# Designing a nanobody against a DUF3006 family protein

The target is a DUF3006 family protein from Halobacteria, possibly just one domain of it: MSTYTAVVDRIVDGETAVLLLEESDGHDTQLDLPAGDLPTDAQREGAVLTVTLVDGAVTSIQYQPTATHERRESAQKRLDRLSTPLRERNEESADDGAEHDS

The starting nanobody, numbered sequentially along its chain, is: QVQLVESGGGSVQAGGSLRLSCAASGSGLVTEYMGWYRQAPGKQRELVAAIKRDGSTNYADFVKGRFTISRDNAKNTVYLQMNSLKPEDTAVYYCKAVAYWEDNPGEFYFYWGQGTQVTVSS

In silico complex, binder last:
């Protein structure tokens, strides 16, 4: 019995869910299965799942709503930092006491 | 413990018919859908037909109206009526149930039957 954290990478044609199973060595393994095999609330890109395999066959899939939310928040925070406005780039050495022009 | 009990496989001449049955047992289990997969030697297992609890169906393209899936919700039983059988339909047919326990709908369990041989002679 092997248990994996997985993420829904994409839903192809509304019919096939592509899952990325997170291995303990950091390598992801792709698993494809019908989208209807997922719990209803997990049938979307970015859903986090726990997948259980026995003898290479999937025996259960558990949707993880809290982990899904946490991963979405972390990704949004990273995007927000990469989108830092250009004004912050202009703040060097302006030490003459002048106010920022609005 | 969940058990899937399959019946109805066998040998038939091309153009003939077979009816497969699969009954799921398990106290407190809700079957989200049930269906049939098949696997021929040297090929990957492939969906044949599935039917959801609400009666909606999904058929593989190769079925082309020859097979009809139905279910009896009172018996937790799915049926596959296979008509106009071709030698290409020769395979082991597996029943699948996708189900959850009524107190934990966020976890889906997968159950497979042992498989039943269907052989279609030319």
């Amino acid at each position: 019995m092997s248990t994996y954290t997985a993420v829904v990478d994409r839903i192809v044609d509304g019919e096939t869910a592509v899952l990325l199973l997170e291995e303990s060595d950091g390598h992801d393994t792709q698993l494809d299965l019908p989208a209807g095999d997922l719990p209803t609330d997990a049938q979307r890109e970015g859903a986090v799942l726990t997948v259980t395999l026995v003898d290479g066959a999937v025996t259960s899939i558990q949707y993880q709503p809290t982990a899904t939310h946490e991963r979405r928040e972390s990704a949004q925070k990273r995007l927000d930092r990469l989108s830092t406005p250009l004004r912050e780039r202009n703040e060097e050495s302006a030490d003459d006491g002048a106010e920022h022009d609005s | 413990q969940v058990q899937l009990v399959e019946s109805g496989g066998g040998s038939v001449q091309a153009g003939g018919s077979l009816r497969l049955s699969c009954a799921a047992s398990g106290s407190g289990l809700v079957t989200e859908y049930m269906g049939w997969y098949r696997q021929a030697p040297g090929k990957q297992r492939e969906l044949v037909a599935a039917i959801k609890r609400d009666g909606s169906t999904n058929y593989a393209d190769f079925v082309k109206g020859r097979f009809t899936i139905s279910r009896d919700n009172a018996k937790n039983t799915v049926y596959l009526q296979m008509n106009s059988l071709k030698p290409e339909d020769t395979a082991v047919y597996y029943c699948k149930a996708v189900a959850y326990w009524e107190d934990n709908p966020g976890e889906f369990y997968f159950y497979w039957g042992q498989g039943t041989q269907v052989t279609v002679s030319s």

None of these binders has been made or tested, and every structure and binding effect here is a prediction.

## CDR3 beside the target's strand

Is there any binding benefit from asparagine in place of the binder's Gly106? Yes, a predicted benefit. Glycine, in the CDR3 loop, offers only a backbone hydrogen bond to the target's Tyr63. Asparagine keeps that bond and rests its side chain against Tyr63, which probably explains the gain. Nearby, the binder's Phe108 picks up contact with the target's Asp37, while its Glu107 loses a hydrogen bond to the target's Ser60. This mutant becomes the working design.

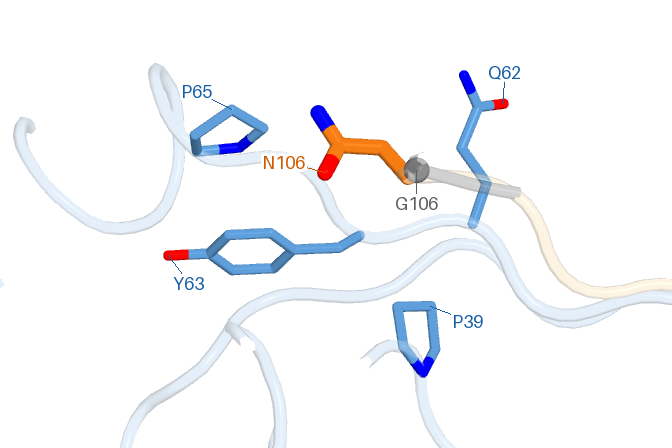
Asparagine (orange) in place of Gly106 (gray), with the target's Pro39, Gln62, Tyr63 and Pro65 in blue. In every panel, a dashed line is a polar contact in that particular model; the text counts only contacts that most of the models share.

Would passing over leucine in place of Phe108, together with tryptophan in place of Phe110, mean missing a better binder? No, predicted binding declines sharply. Both CDR3 phenylalanines pair with a target strand through their backbones, Phe108 with Ile61 and Phe110 with Thr59. The first ring lies against the target's Asp37, Leu38 and Pro39, and the second against Asp37, Val58, Thr59 and Ile61. The mutant has no reliably modelled placement, so neither change can be singled out.

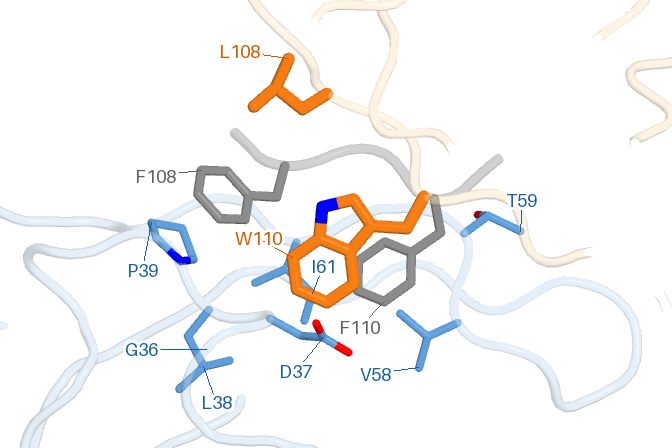
Leucine in place of Phe108 and tryptophan in place of Phe110, with the target's Asp37, Leu38, Pro39, Val58, Thr59 and Ile61.

Would you expect aspartate in place of Asn106, with histidine in place of Phe110, to help the binder engage the target? No, predicted engagement is about the same. Aspartate keeps asparagine's contacts with the target's Tyr63 and adds a hydrogen bond involving Gln62, but brings its negative charge near Asp41. Histidine gives up the target's Ile61 and hydrogen-bonds to the Asp37 backbone. Gains and losses may cancel, and the working design stands.

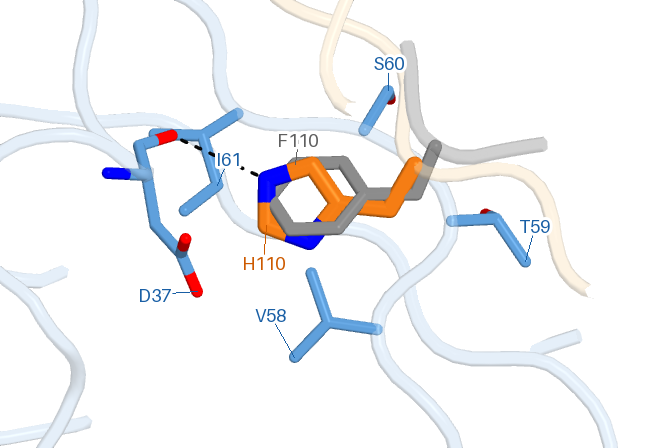
Histidine in place of Phe110, with the target's Asp37, Val58, Thr59 and Ile61.

Does binding gain anything from tyrosine in place of Phe110 alone? No, it is a large predicted liability. Tyrosine keeps all of phenylalanine's contacts and adds a hydrogen bond to the backbone of the target's Asp37, so the contacts don't explain the loss. Perhaps the hydroxyl makes the side chain too long for this spot.

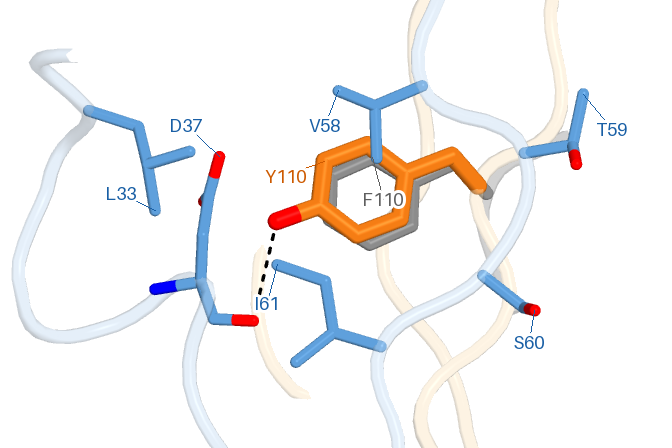
Tyrosine in place of Phe110, with the target's Leu33, Asp37, Val58, Thr59 and Ile61.

## The CDR3 stretch facing Pro39 and Gln62

Would we miss a better binder by skipping serine in place of Glu107? No, it is predicted to bind about the same. Glutamate lies against the target's Gln62, whereas the shorter serine only grazes Pro39, Ile61 and Gln62. Neither glutamate's charge nor its reach seems to matter much, and the working design is unchanged.

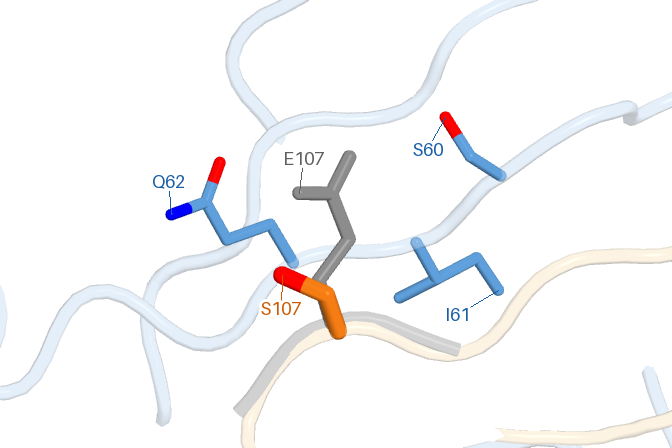
Serine in place of Glu107, with the target's Ser60, Ile61 and Gln62.

Should leucine in place of Phe108, with tryptophan in place of Tyr109, help engagement? No, the pair is expected to hinder it greatly. Leucine still touches the target's Leu38 and Pro39 and bonds to the Ile61 backbone, but loses Asp37. Tryptophan sits against the target's Ser60, just as tyrosine does. Both mutants with Leu108 fare badly, hinting that a broad ring suits this position, though each carries a second change.

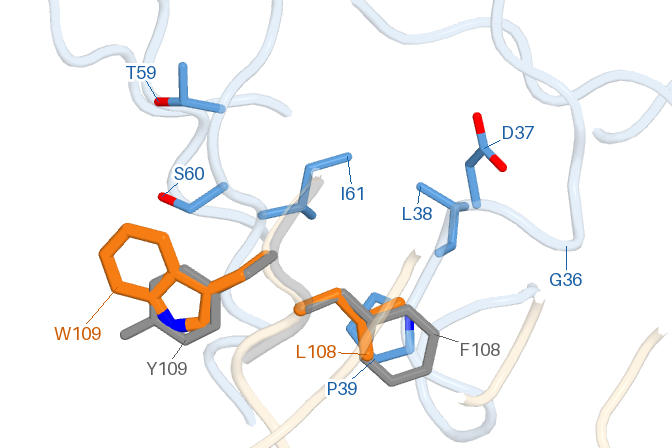
Leucine in place of Phe108 and tryptophan in place of Tyr109, with the target's Asp37, Leu38, Pro39, Ser60 and Ile61.

Is there any benefit from proline in place of Asn106 combined with tyrosine in place of Phe108? None, and predicted binding is far weaker. Proline has no backbone NH to donate, and here it loses both the hydrogen bond and the close contact with the target's Tyr63. Tyrosine keeps the target's Leu38, Pro39 and Ile61 but not Asp37. The binder's Glu107 regains its bond to the target's Ser60 without rescuing the mutant. The broken backbone pairing is a plausible cause, but it isn't isolated.

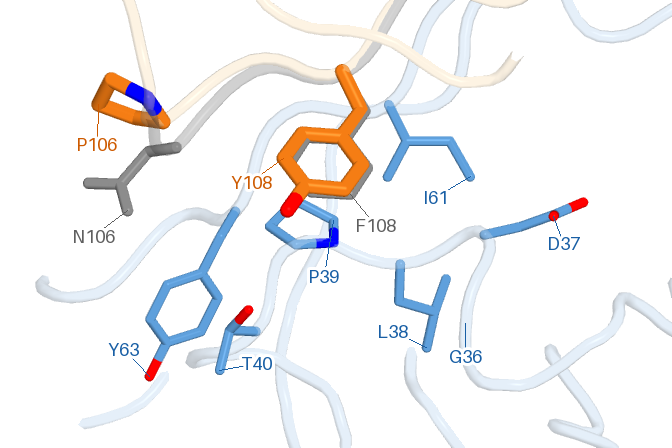
Proline in place of Asn106 and tyrosine in place of Phe108, with the target's Asp37, Leu38, Pro39, Ile61 and Tyr63.

Would dropping threonine in place of Glu107, paired with tryptophan in place of Phe108, cost us a better binder? Yes, the pair is predicted to bind better, and it joins Asn106 in the working design. The partners are unchanged: threonine meets the target's Gln62, while tryptophan covers Asp37, Leu38 and Pro39 and keeps the Ile61 backbone bond. The larger ring may bury more surface, and threonine generally suits an extended backbone, but the credit belongs to the pair.

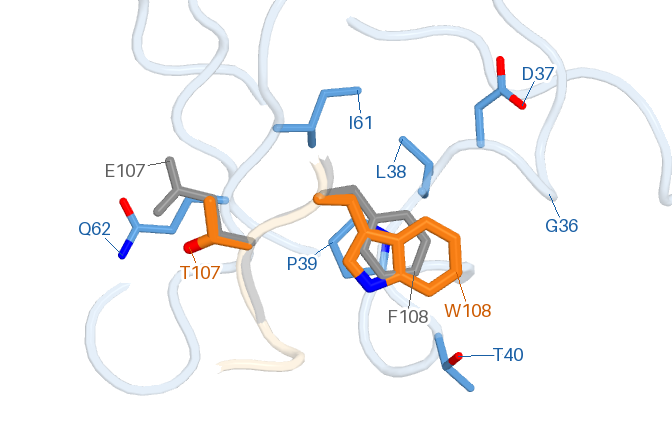
Threonine in place of Glu107 and tryptophan in place of Phe108, with the target's Asp37, Leu38, Pro39, Ile61 and Gln62.

## Around the target's Tyr63 and Asp37

Would you expect valine in place of Asn106 to help? No, it should hinder engagement, by prediction. The backbone bond to the target's Tyr63 survives, but the side-chain contact goes, so a more hydrophobic residue does not necessarily sit better beside that ring. The binder's Val98 settles against the target's Asp37, evidently without making up the difference.

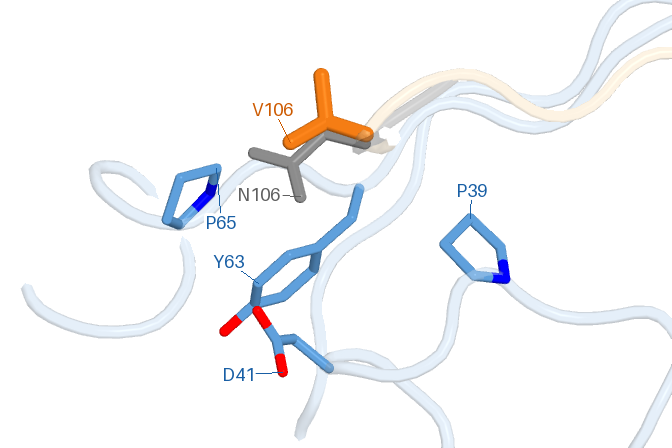
Valine in place of Asn106, with the target's Pro39, Asp41, Tyr63 and Pro65.

Is anything gained from methionine in place of Pro105? The prediction shows no benefit and no harm. Both residues merely brush the target's Pro39. This CDR3 position lies at the fringe of the interface, where a longer side chain apparently finds nothing to hold. Proline stays.

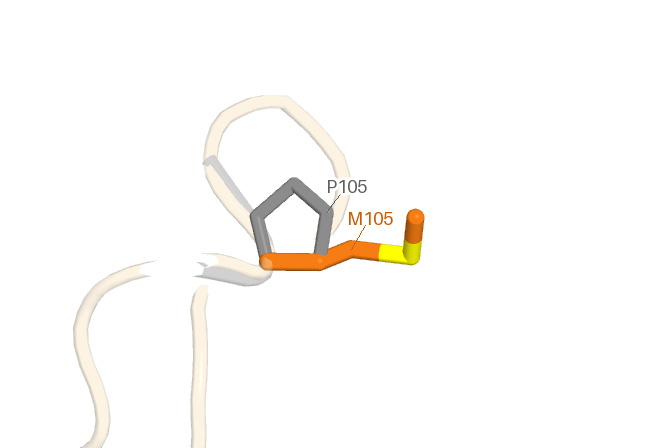
Methionine in place of Pro105, with no target residue near enough to be drawn.

If we leave out leucine in place of Val98, do we miss a better binder? No, predicted binding is about level. Valine, earlier in CDR3, only just reaches the target's Asp37, and the longer leucine makes fuller contact. A hydrocarbon cannot hydrogen-bond to a carboxylate, which may be why the extra contact earns so little. Valine stays.

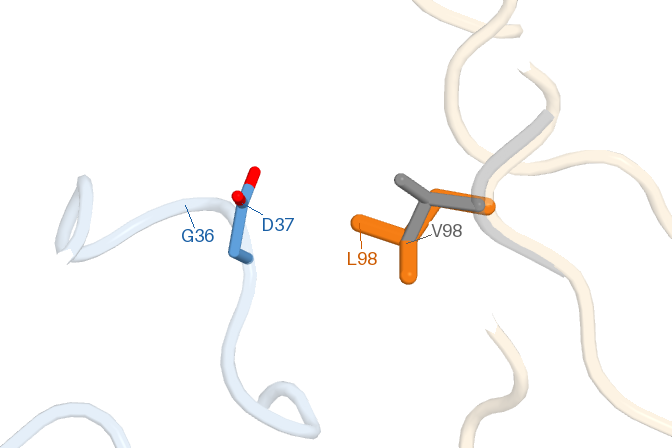
Leucine in place of Val98, with the target's Gly36 and Asp37.

Might alanine in place of Asn106 help the binder engage? No, modelled engagement weakens. As with valine, the backbone bond to the target's Tyr63 holds, the side-chain contact disappears, and the binder's Val98 meets the target's Asp37. Glycine, valine and alanine all lack that contact with Tyr63 and all trail asparagine, which suggests that it matters.

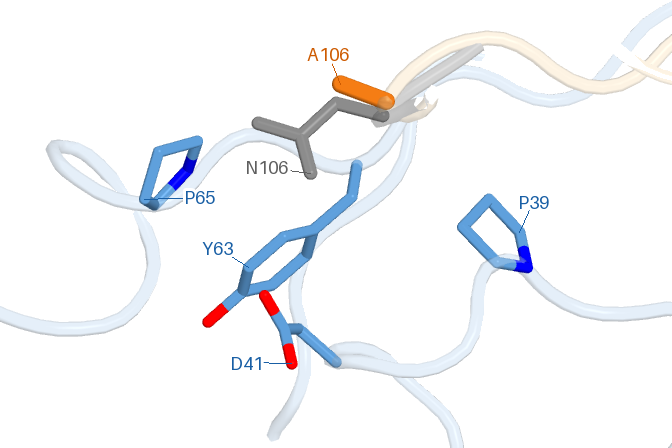
Alanine in place of Asn106, with the target's Pro39, Asp41, Tyr63 and Pro65.

## Along the paired strands

Does glycine in place of Phe110 bring any benefit? None, it is a predicted liability. The backbone bond to the target's Thr59 remains, but the ring's contacts with Asp37, Val58, Thr59 and Ile61 vanish. The binder's Tyr33 and Val98 gain contact with the target's Gly36 and Asp37, respectively. The loss is milder than with tyrosine, so leaving this spot empty may cost less than filling it with an ill-fitting side chain.

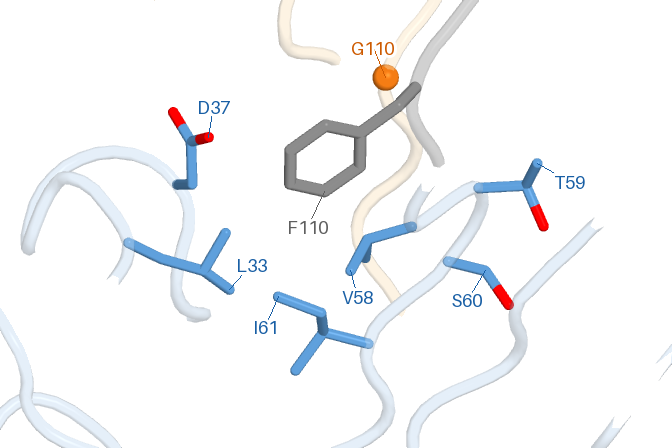
Glycine in place of Phe110, with the target's Asp37, Val58, Thr59 and Ile61.

Would discarding threonine in place of Asn106, with serine in place of Thr107, mean losing a better binder? No, predicted binding falls steeply. Thr106 keeps only the backbone bond to the target's Tyr63, while Ser107 still touches the target's Gln62. Losing the side-chain contact with Tyr63 fits the earlier pattern, though the contacts don't account for so large a drop, and either change may contribute.

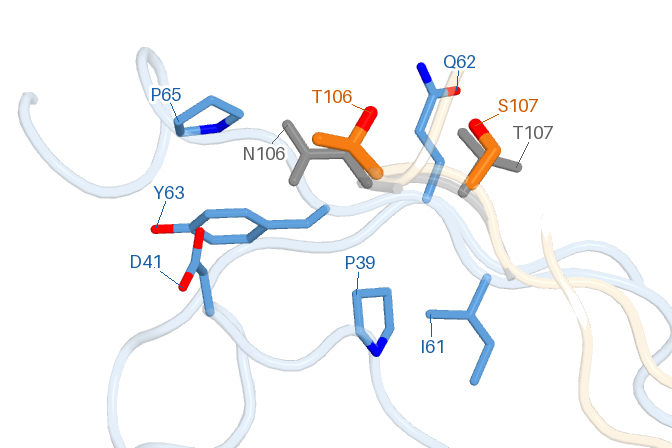
Threonine in place of Asn106 and serine in place of Thr107, with the target's Pro39, Ile61, Gln62 and Tyr63.

Would you expect tyrosine in place of Trp108, with glutamine in place of Phe110, to improve engagement? No, it seems unaffected in the prediction. Tyrosine loses the target's Asp37 but hydrogen-bonds to Thr40. Glutamine hydrogen-bonds to the target's Asp37 and keeps only Val58 of the ring's packing partners. Both backbone bonds persist, and the binder's Val98 again meets Asp37. The new polar contacts may offset the lost packing. The working design stands.

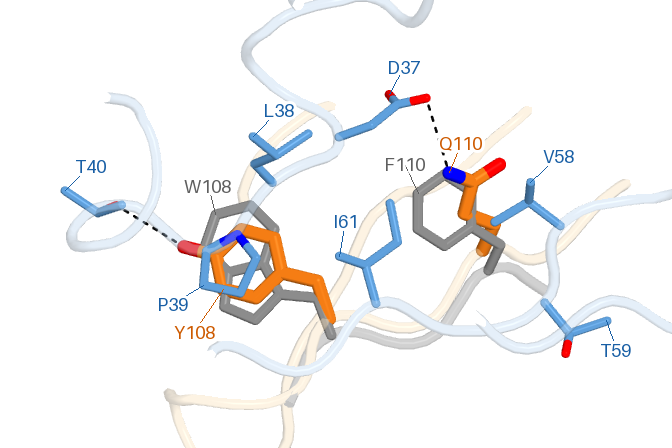
Tyrosine in place of Trp108 and glutamine in place of Phe110, with the target's Asp37, Leu38, Pro39, Thr40 and Val58.

Is there a binding benefit from leucine in place of Thr107? None is predicted, nor any harm. Leucine lies against the target's Gln62 as threonine does. Like the earlier serine for glutamate exchange, this suggests a tolerant position. Threonine stays.

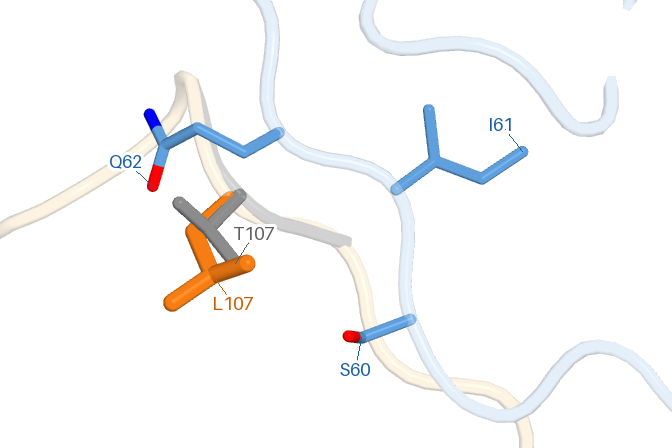
Leucine in place of Thr107, with the target's Ser60, Ile61 and Gln62.

## CDR1 and the target's short helix

Would setting aside histidine in place of the binder's Tyr33 mean missing a better binder? Yes, it is predicted to bind better and enters the working design. Just before the change, this CDR1 tyrosine simply leans on the target's Asp37. Histidine lies against both Gly36 and Asp37, hydrogen-bonding to the backbone of the first and to the second as well. Its compact ring, with nitrogens able to donate hydrogen bonds, plausibly suits this acidic turn of helix. The binder's Val98 also closes on Asp37.

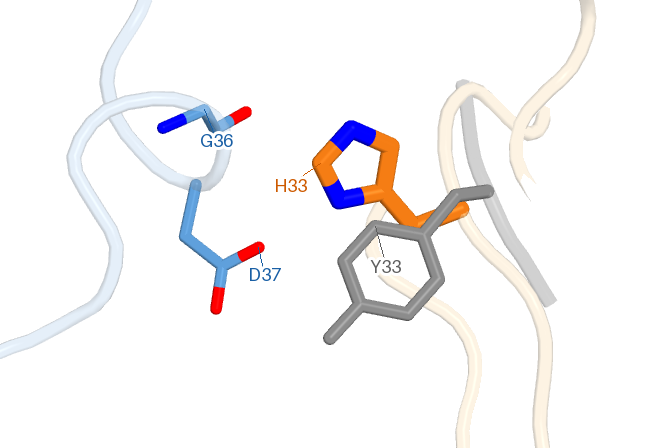
Histidine in place of Tyr33, with the target's Gly36 and Asp37.

## The whole interface

The best design overall carries His33, Asn106, Thr107 and Trp108. Its interface is modelled with confidence, and it is predicted to bind far better than the starting nanobody. Its sequence is: QVQLVESGGGSVQAGGSLRLSCAASGSGLVTEHMGWYRQAPGKQRELVAAIKRDGSTNYADFVKGRFTISRDNAKNTVYLQMNSLKPEDTAVYYCKAVAYWEDNPNTWYFYWGQGTQVTVSS

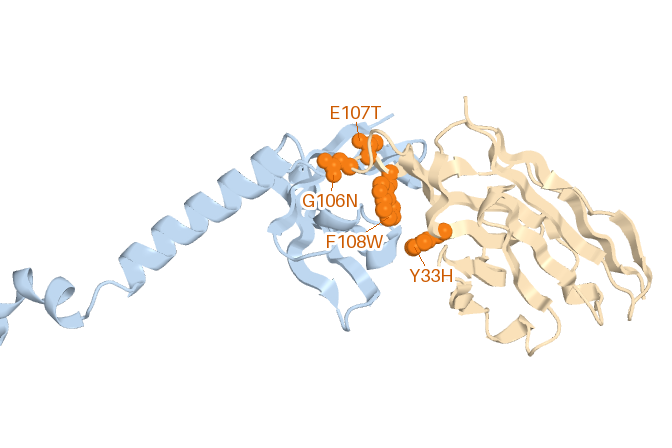
The final complex, with the target in pale blue, the binder in pale orange and the side chains that differ from the start as orange spheres.

What does this target want from a binder? The predictions favor a CDR3 that runs alongside its strand, with the backbones of binder positions 106, 108 and 110 bonded to the target's Tyr63, Ile61 and Thr59. At 106 they favor asparagine, whose side chain also reaches Tyr63. At 108 they favor an aromatic ring over the target's Leu38 and Pro39, with tryptophan, alongside Thr107, doing best. At 110 they favor keeping phenylalanine, which in the final design also touches the target's Leu33, although histidine and glutamine hold level in paired changes.

Around the target's Asp37, the predictions favor polar partners: histidine at binder position 33, and the salt bridge from the binder's Lys96, which is never varied. Binder positions 98, 105 and 107 appear to leave some freedom.

They argue against glycine, alanine or valine at 106, and against tyrosine or glycine at 110. Proline or threonine at 106, leucine at 108, and tryptophan at 109 or 110 are also suspect, though each appears only beside another change.